An antibody Fv against an ArsR family regulator from Asanoa

An arginine on a short loop between two strands was the most distinctive residue of this site, reaching in between the antibody's heavy and light chains. It belonged to the target, an ArsR family DNA-binding transcriptional regulator from Asanoa, possibly represented here by just one domain. All structures were computer models of the two partners together, and all binding outcomes were predictions drawn from them.

Target sequence: MTTMPQPSREQLDISRVLEALSNPIRQRVVAQLAATTDFRFTCGELLPDLPKSTATHHWRMLRDSGVVGVQRNGREFRAALRRDDLDARFPGLLDAVLTAVVPAHTELS

Starting Fv, numbered sequentially along each chain: VH: QVQLQQSGGGSVKPGGSLKLSCSASGFTSDDLLVSWVRQTPEKRLEWVASMDMDGETDYPDTVKGRFTISRDTVKNIVYLQMSSLRSEDTAMYYCVRHHGDEDYWGQGTTVTVSS VL: DVLLTQTPLSLPVSLGEQASISCRSSQSLLDKFGDTNLEWYLQKPGQSPKLLIYKASNRASGVPDRFSGSGSGTDFTLKISRVEAEDLGIYYCFQSISDPFTFGGGTKLEIK

That arginine, target R75, formed salt bridges with heavy-chain D103 and light-chain E39 and a hydrogen bond with light-chain Y41. Heavy-chain L33 and H98 and light-chain F94, S96 and F101 lined its pocket. To one side, the heavy chain met target F77 and a helix bearing R60 and R63. To the other, light-chain CDR-L1 lay against target F39, R40 and R78. Each variant was compared with the reference, the best design up to that point, beginning with this Fv.

Light-chain D99N, in CDR-L3, left computed binding about the same. Neither the aspartate nor its neutral amide held a steady contact with the target. Elsewhere, heavy-chain D30 gained contact with target T56, while heavy-chain E102 lost its salt bridge to target K52.

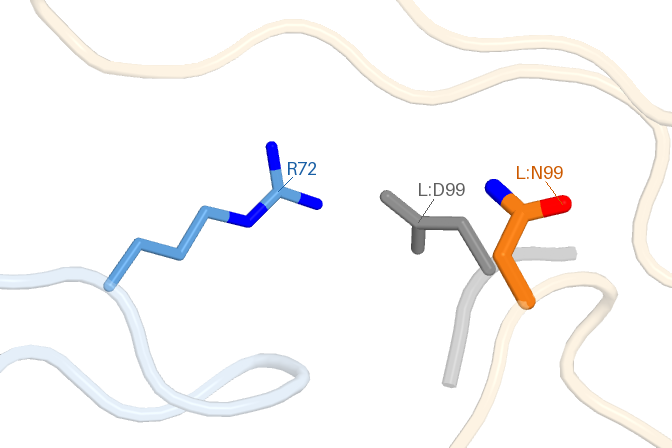
Light-chain D99N near target R72, with the old side chain gray, the new one orange and target residues blue. Here and below, any dashes link polar atoms that lie close in one sampled model; a bond that most other predictions lack is treated as absent in the text.

Heavy-chain Y104F, in CDR-H3, was predicted to make no real difference to binding. The tyrosine had only grazed target K52, and the phenylalanine made no lasting contact, so the hydroxyl seemed dispensable.

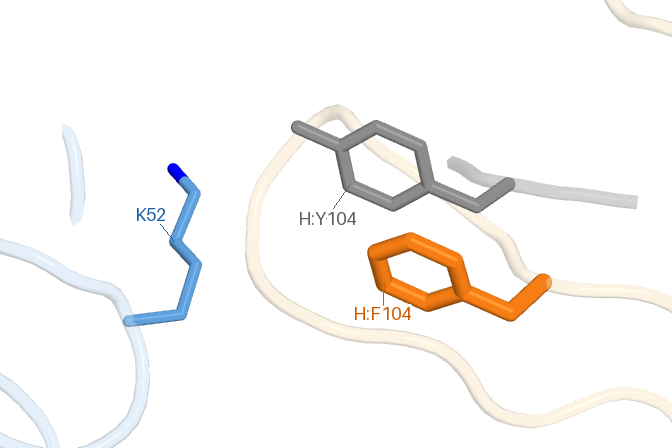
Heavy-chain Y104F with target K52.

With light-chain D35G, in CDR-L1, computed binding held level. Glycine gave up the salt bridge to target R78, and the pose shifted. Heavy-chain D101 replaced E102 as the charged partner of target K52, and light-chain F33 traded target M1 for N73. Either the lost bridge was worth little or the rearrangement made up for it.

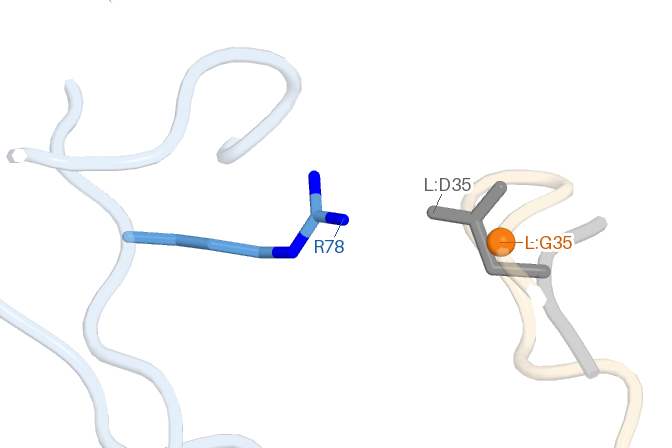
Light-chain D35G with target R78.

Heavy-chain D103N, in CDR-H3, was about as likely to bind as the reference, by the model. The salt bridge to target R75 dwindled to a glancing contact. Light-chain E39 still paired with that arginine, which may explain why this charge could be spared.

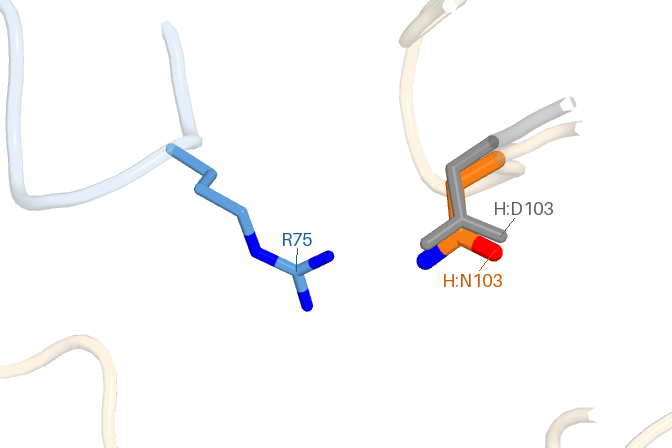
Heavy-chain D103N with target R75.

Light-chain S96T, in CDR-L3, was predicted to leave binding unchanged. Threonine rested against target R75 as serine had, accommodating its extra methyl group. Light-chain F94 lost touch with the arginine, while heavy-chain D30 reached target T56 and light-chain F33 reached target N73.

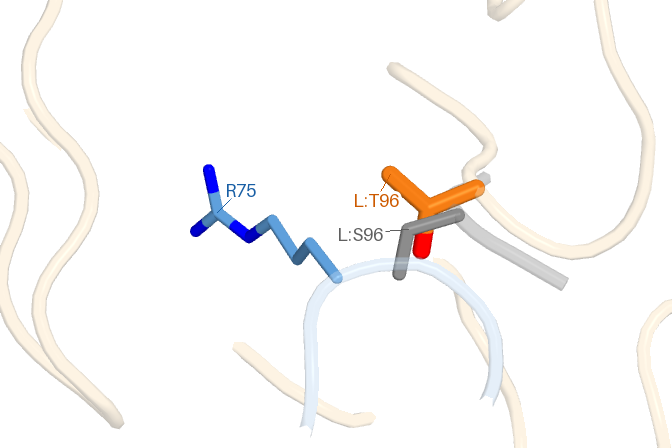
Light-chain S96T with target R75.

Computed binding stayed where it was with heavy-chain D52Y, in CDR-H2. The tyrosine kept the aspartate's contact with target F77 and extended to target R72, lying against it and forming a hydrogen bond. The contacts did not explain why these additions brought no gain.

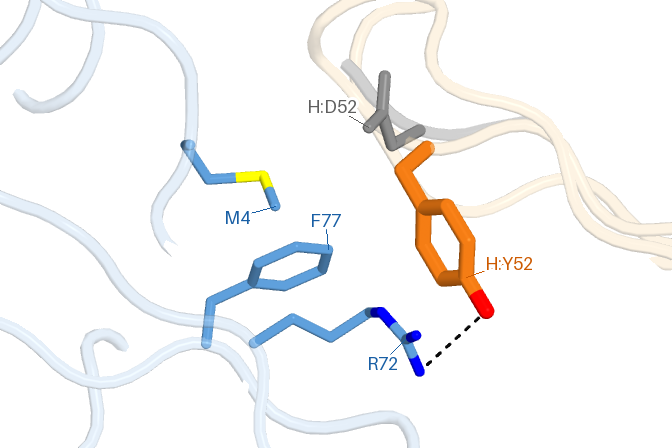
Heavy-chain D52Y with target M4, R72 and F77.

The combination heavy-chain S29Y + heavy-chain M53W + light-chain F33M was predicted to weaken binding. In the reference, heavy-chain S29 in CDR-H1 had brushed target S53, heavy-chain M53 in CDR-H2 had made a backbone hydrogen bond to target R60, and light-chain F33 in CDR-L1 had lain against target M1, F39, R40 and R78. The variant could not be placed reliably on the target. Added bulk or the missing ring could have been responsible.

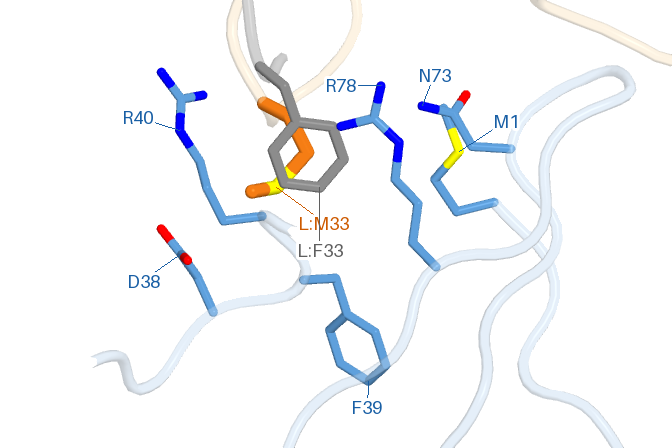
Light-chain F33M with target M1, D38, F39, R40, N73 and R78.

Light-chain F33A on its own made the Fv less likely to bind, by the model. Again no trustworthy pose emerged. A methyl group could hardly cover the patch around target F39, R40 and R78, where an aromatic face can meet both another ring and flat guanidinium groups. This suggested that the phenylalanine helped anchor the light chain.

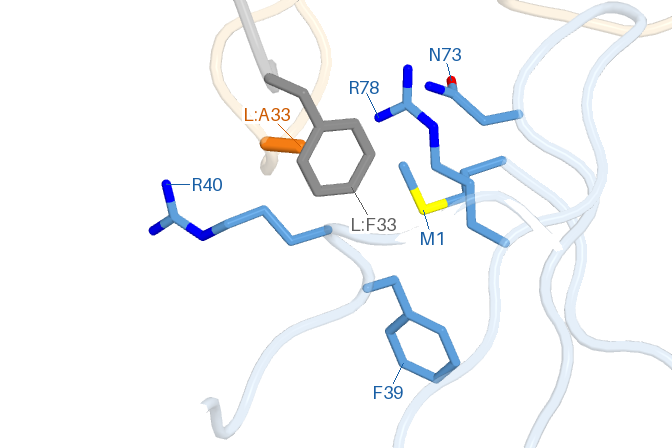
Light-chain F33A with target M1, F39, R40, N73 and R78.

Heavy-chain T28H + L33F + D101L left computed binding essentially unmoved. In CDR-H1, histidine skimmed target S53 as threonine had, and phenylalanine took over the leucine's contacts with target R75 and F77. Position 101, in CDR-H3, had no settled partner with either side chain. The chemistry had changed, but nothing new was engaged.

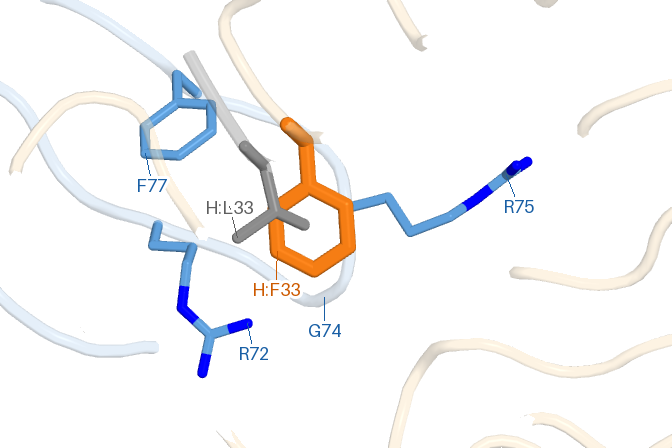
Heavy-chain L33F with target R72, G74, R75 and F77.

Light-chain S96D was predicted neither to strengthen nor to weaken binding. Where serine had simply touched target R75, aspartate added a salt bridge, a hydrogen bond to its backbone and contact with target G74. Heavy-chain H99 also gained a backbone hydrogen bond to target K52. With the arginine already served by nearby acids, another carboxylate may only have repaid the cost of shedding its water.

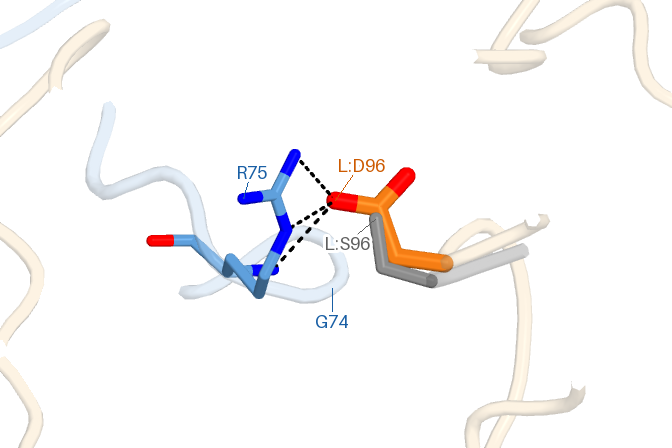
Light-chain S96D with target G74 and R75.

Heavy-chain D54F, in CDR-H2, was predicted to strengthen binding. The aspartate had touched target P5 and formed a salt bridge with target R63. The phenylalanine instead settled against target W59, R60, R63 and V70, where the indole, the valine and the arginines' aliphatic stems offered a nonpolar surface. Burying that surface was probably worth more than the ion pair.

The pose shifted too. Heavy-chain M53 replaced heavy-chain L33 against target F77, light-chain S96 met target G74, light-chain F33 exchanged target M1 for N73, and heavy-chain E102 lost its bridge to target K52. This variant became the reference.

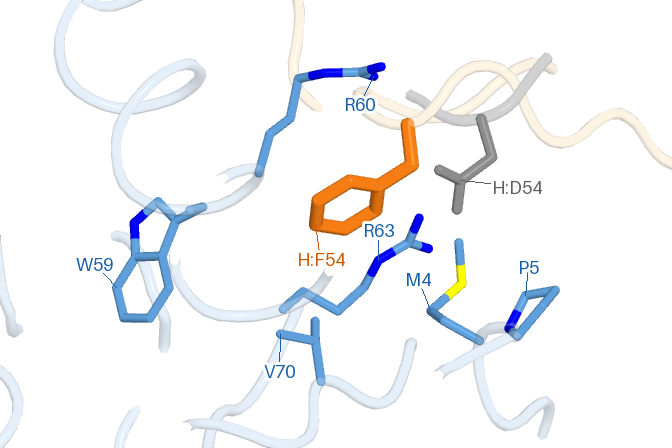
Heavy-chain D54F with target M4, P5, W59, R60, R63 and V70.

Computed binding went down with heavy-chain D52P + F54H + D58L, all in CDR-H2. Histidine retained target R63 and V70 but lost W59 and R60. Proline still touched target F77, and leucine, like the aspartate before it, only grazed target R72. The pose moved, and light-chain S96 and F101 lost contact with target G74 and R72, respectively. The smaller, more polar ring was a plausible cause, although proline could also have strained the loop.

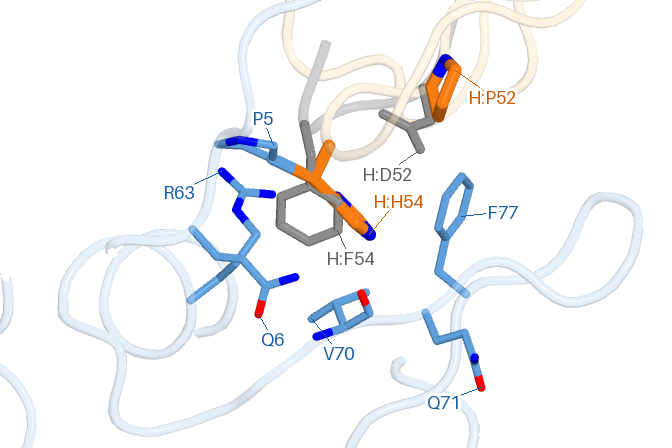
Heavy-chain F54H and D52P with target P5, Q6, R63, V70, Q71 and F77, the old binder laid onto the new pose.

Heavy-chain E102P + light-chain E39P + light-chain D99K was predicted to weaken binding sharply. In the current reference, light-chain E39, at the end of CDR-L1, paired with target R75, and light-chain D99 now paired with target R72. Heavy-chain E102, in CDR-H3, had no steady partner. The variant yielded no dependable pose. It had lost both acids of those pairs, put a positive charge where one had faced an arginine, and acquired prolines that might distort the backbone. These effects could not be separated.

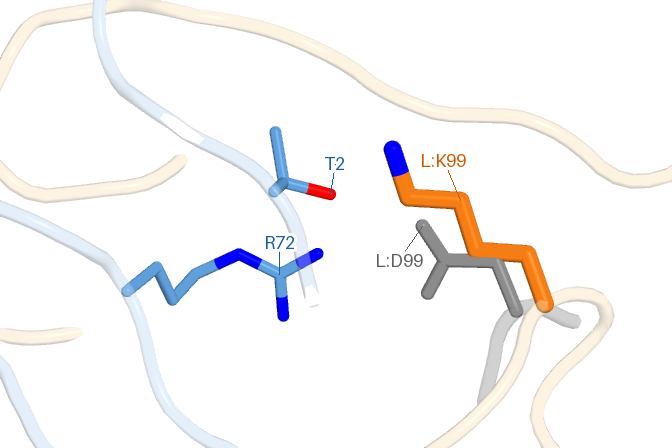
Light-chain D99K with target T2 and R72, the variant laid onto the earlier design's pose.

By the model, light-chain S96Y was no more or less likely to bind. Serine had touched target G74, whereas tyrosine lay against target R75. Light-chain F101 also moved from target R72 to R75, and light-chain D31 came close to the like-charged target E76. Having accepted threonine, aspartate and tyrosine, position 96 looked permissive.

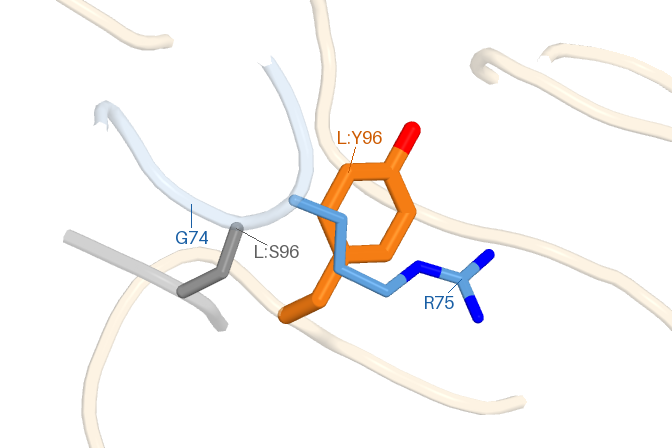
Light-chain S96Y with target G74 and R75.

With heavy-chain L32W, in CDR-H1, computed binding went up by a large margin. Leucine had touched target K52 and F77. Tryptophan kept F77, reached target C43 and G44, and formed a hydrogen bond to target T56, which heavy-chain M53 now also contacted. The indole appeared to suit this spot twice over: its broad face could approach the backbone at a glycine, and its NH supplied a donor that leucine lacked. The mutation was carried into the reference alongside heavy-chain D54F.

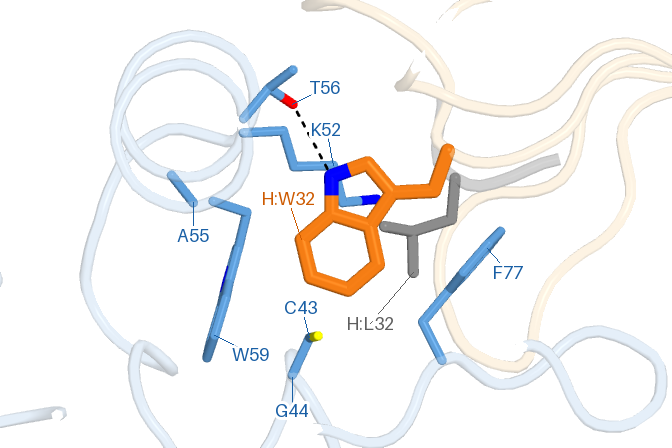
Heavy-chain L32W with target C43, G44, K52, A55, T56, W59 and F77.

Heavy-chain S29Y + W32Q + H99Y was less likely to bind, by the model. Glutamine lost the tryptophan's contacts with target C43, G44, T56 and F77 and merely brushed target K52. Position 29 stayed clear of the target, and tyrosine at 99, in CDR-H3, leaned on target K52 as histidine had. Heavy-chain M53 picked up target C43. Loss of the indole was the likeliest explanation, although this variant did not isolate it.

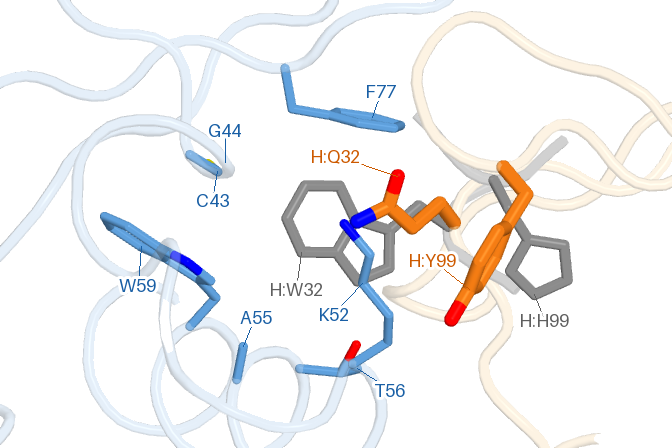
Heavy-chain W32Q and H99Y with target C43, G44, K52, A55, T56, W59 and F77.

For heavy-chain D58Y + light-chain F33Y + light-chain N37L, computed binding went up. In CDR-H2, the aspartate had scarcely reached target M1, while its tyrosine replacement lay against target R72, plausibly favoring the arginine's flat cationic end. Light-chain Y33 kept target F39, N73 and R78 and added R40. Light-chain L37, also in CDR-L1, skimmed target N73 and G74 much as asparagine had. Heavy-chain L33 regained target F77, and light-chain F101 met target R75. No single mutation could be credited, and all three passed into the reference.

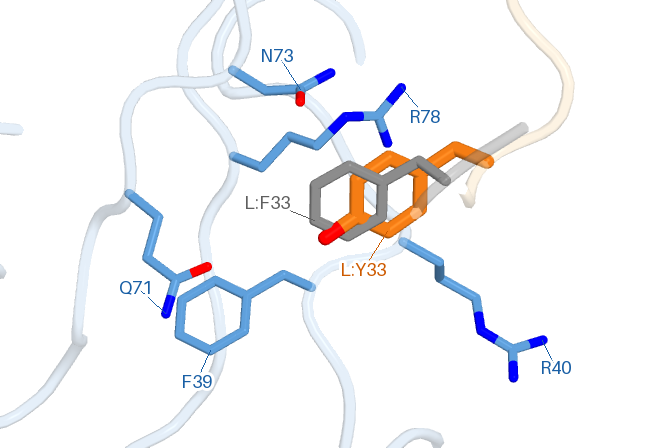
Light-chain F33Y with target F39, R40, Q71, N73 and R78.

Light-chain Y33L was predicted to weaken binding. Leucine held on to target R78 but lost F39, R40 and N73, although light-chain L37 now rested against N73. Taken with the alanine result, and consistent with the methionine combination, this suggested that the patch needed a flat aromatic ring and that hydrophobicity alone was insufficient.

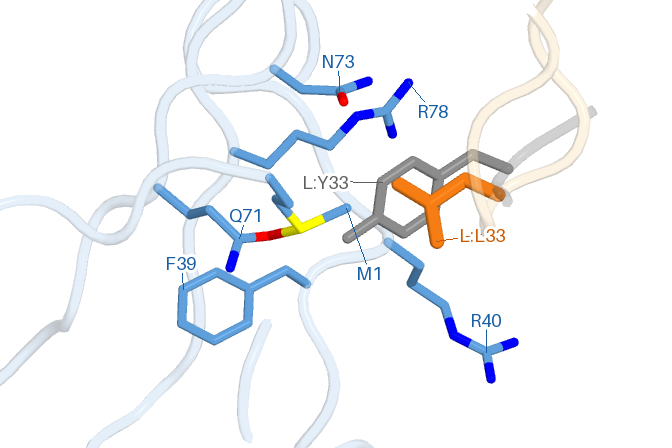
Light-chain Y33L with target M1, F39, R40, Q71, N73 and R78.

The best design overall carried heavy-chain L32W + D54F + D58Y and light-chain F33Y + N37L. It was predicted to bind far more strongly than the starting Fv, and its interface was modelled with confidence.

Final sequence: VH: QVQLQQSGGGSVKPGGSLKLSCSASGFTSDDWLVSWVRQTPEKRLEWVASMDMFGETYYPDTVKGRFTISRDTVKNIVYLQMSSLRSEDTAMYYCVRHHGDEDYWGQGTTVTVSS VL: DVLLTQTPLSLPVSLGEQASISCRSSQSLLDKYGDTLLEWYLQKPGQSPKLLIYKASNRASGVPDRFSGSGSGTDFTLKISRVEAEDLGIYYCFQSISDPFTFGGGTKLEIK

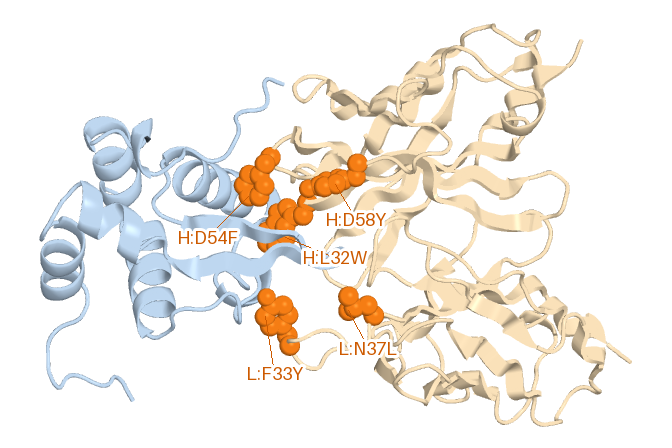
The final complex, with the target pale blue, the binder pale orange and the side chains that differ from the start as orange spheres.

Above all, the predictions favored aromatic side chains around the arginine pocket. Heavy-chain 32 did best as tryptophan, covering target C43, G44, K52, W59 and F77 in the final model and hydrogen bonding to T56. Heavy-chain 54 did best as phenylalanine, against target W59, R60, R63 and V70. Light-chain 33 called for phenylalanine or tyrosine over target F39, R40 and R78. Tyrosine at heavy-chain 58, against target R72, was supported only as part of a combination.

At the center, the favored design held target R75 with light-chain E39 and Y41 and heavy-chain H98 and D103, though the last could lose its charge without a predicted penalty. Acids at heavy-chain 30 and 56 and light-chain 35 and 99 met the surrounding arginines. Adding a salt bridge at light-chain 96 brought no computed gain, nor did aromatics at heavy-chain 33 and 52, so placement seemed to matter as much as chemistry. The predictions argued against smaller or nonaromatic side chains at heavy-chain 32 and 54 and light-chain 33 and, more tentatively, against prolines near the pocket or a positive charge facing target R72.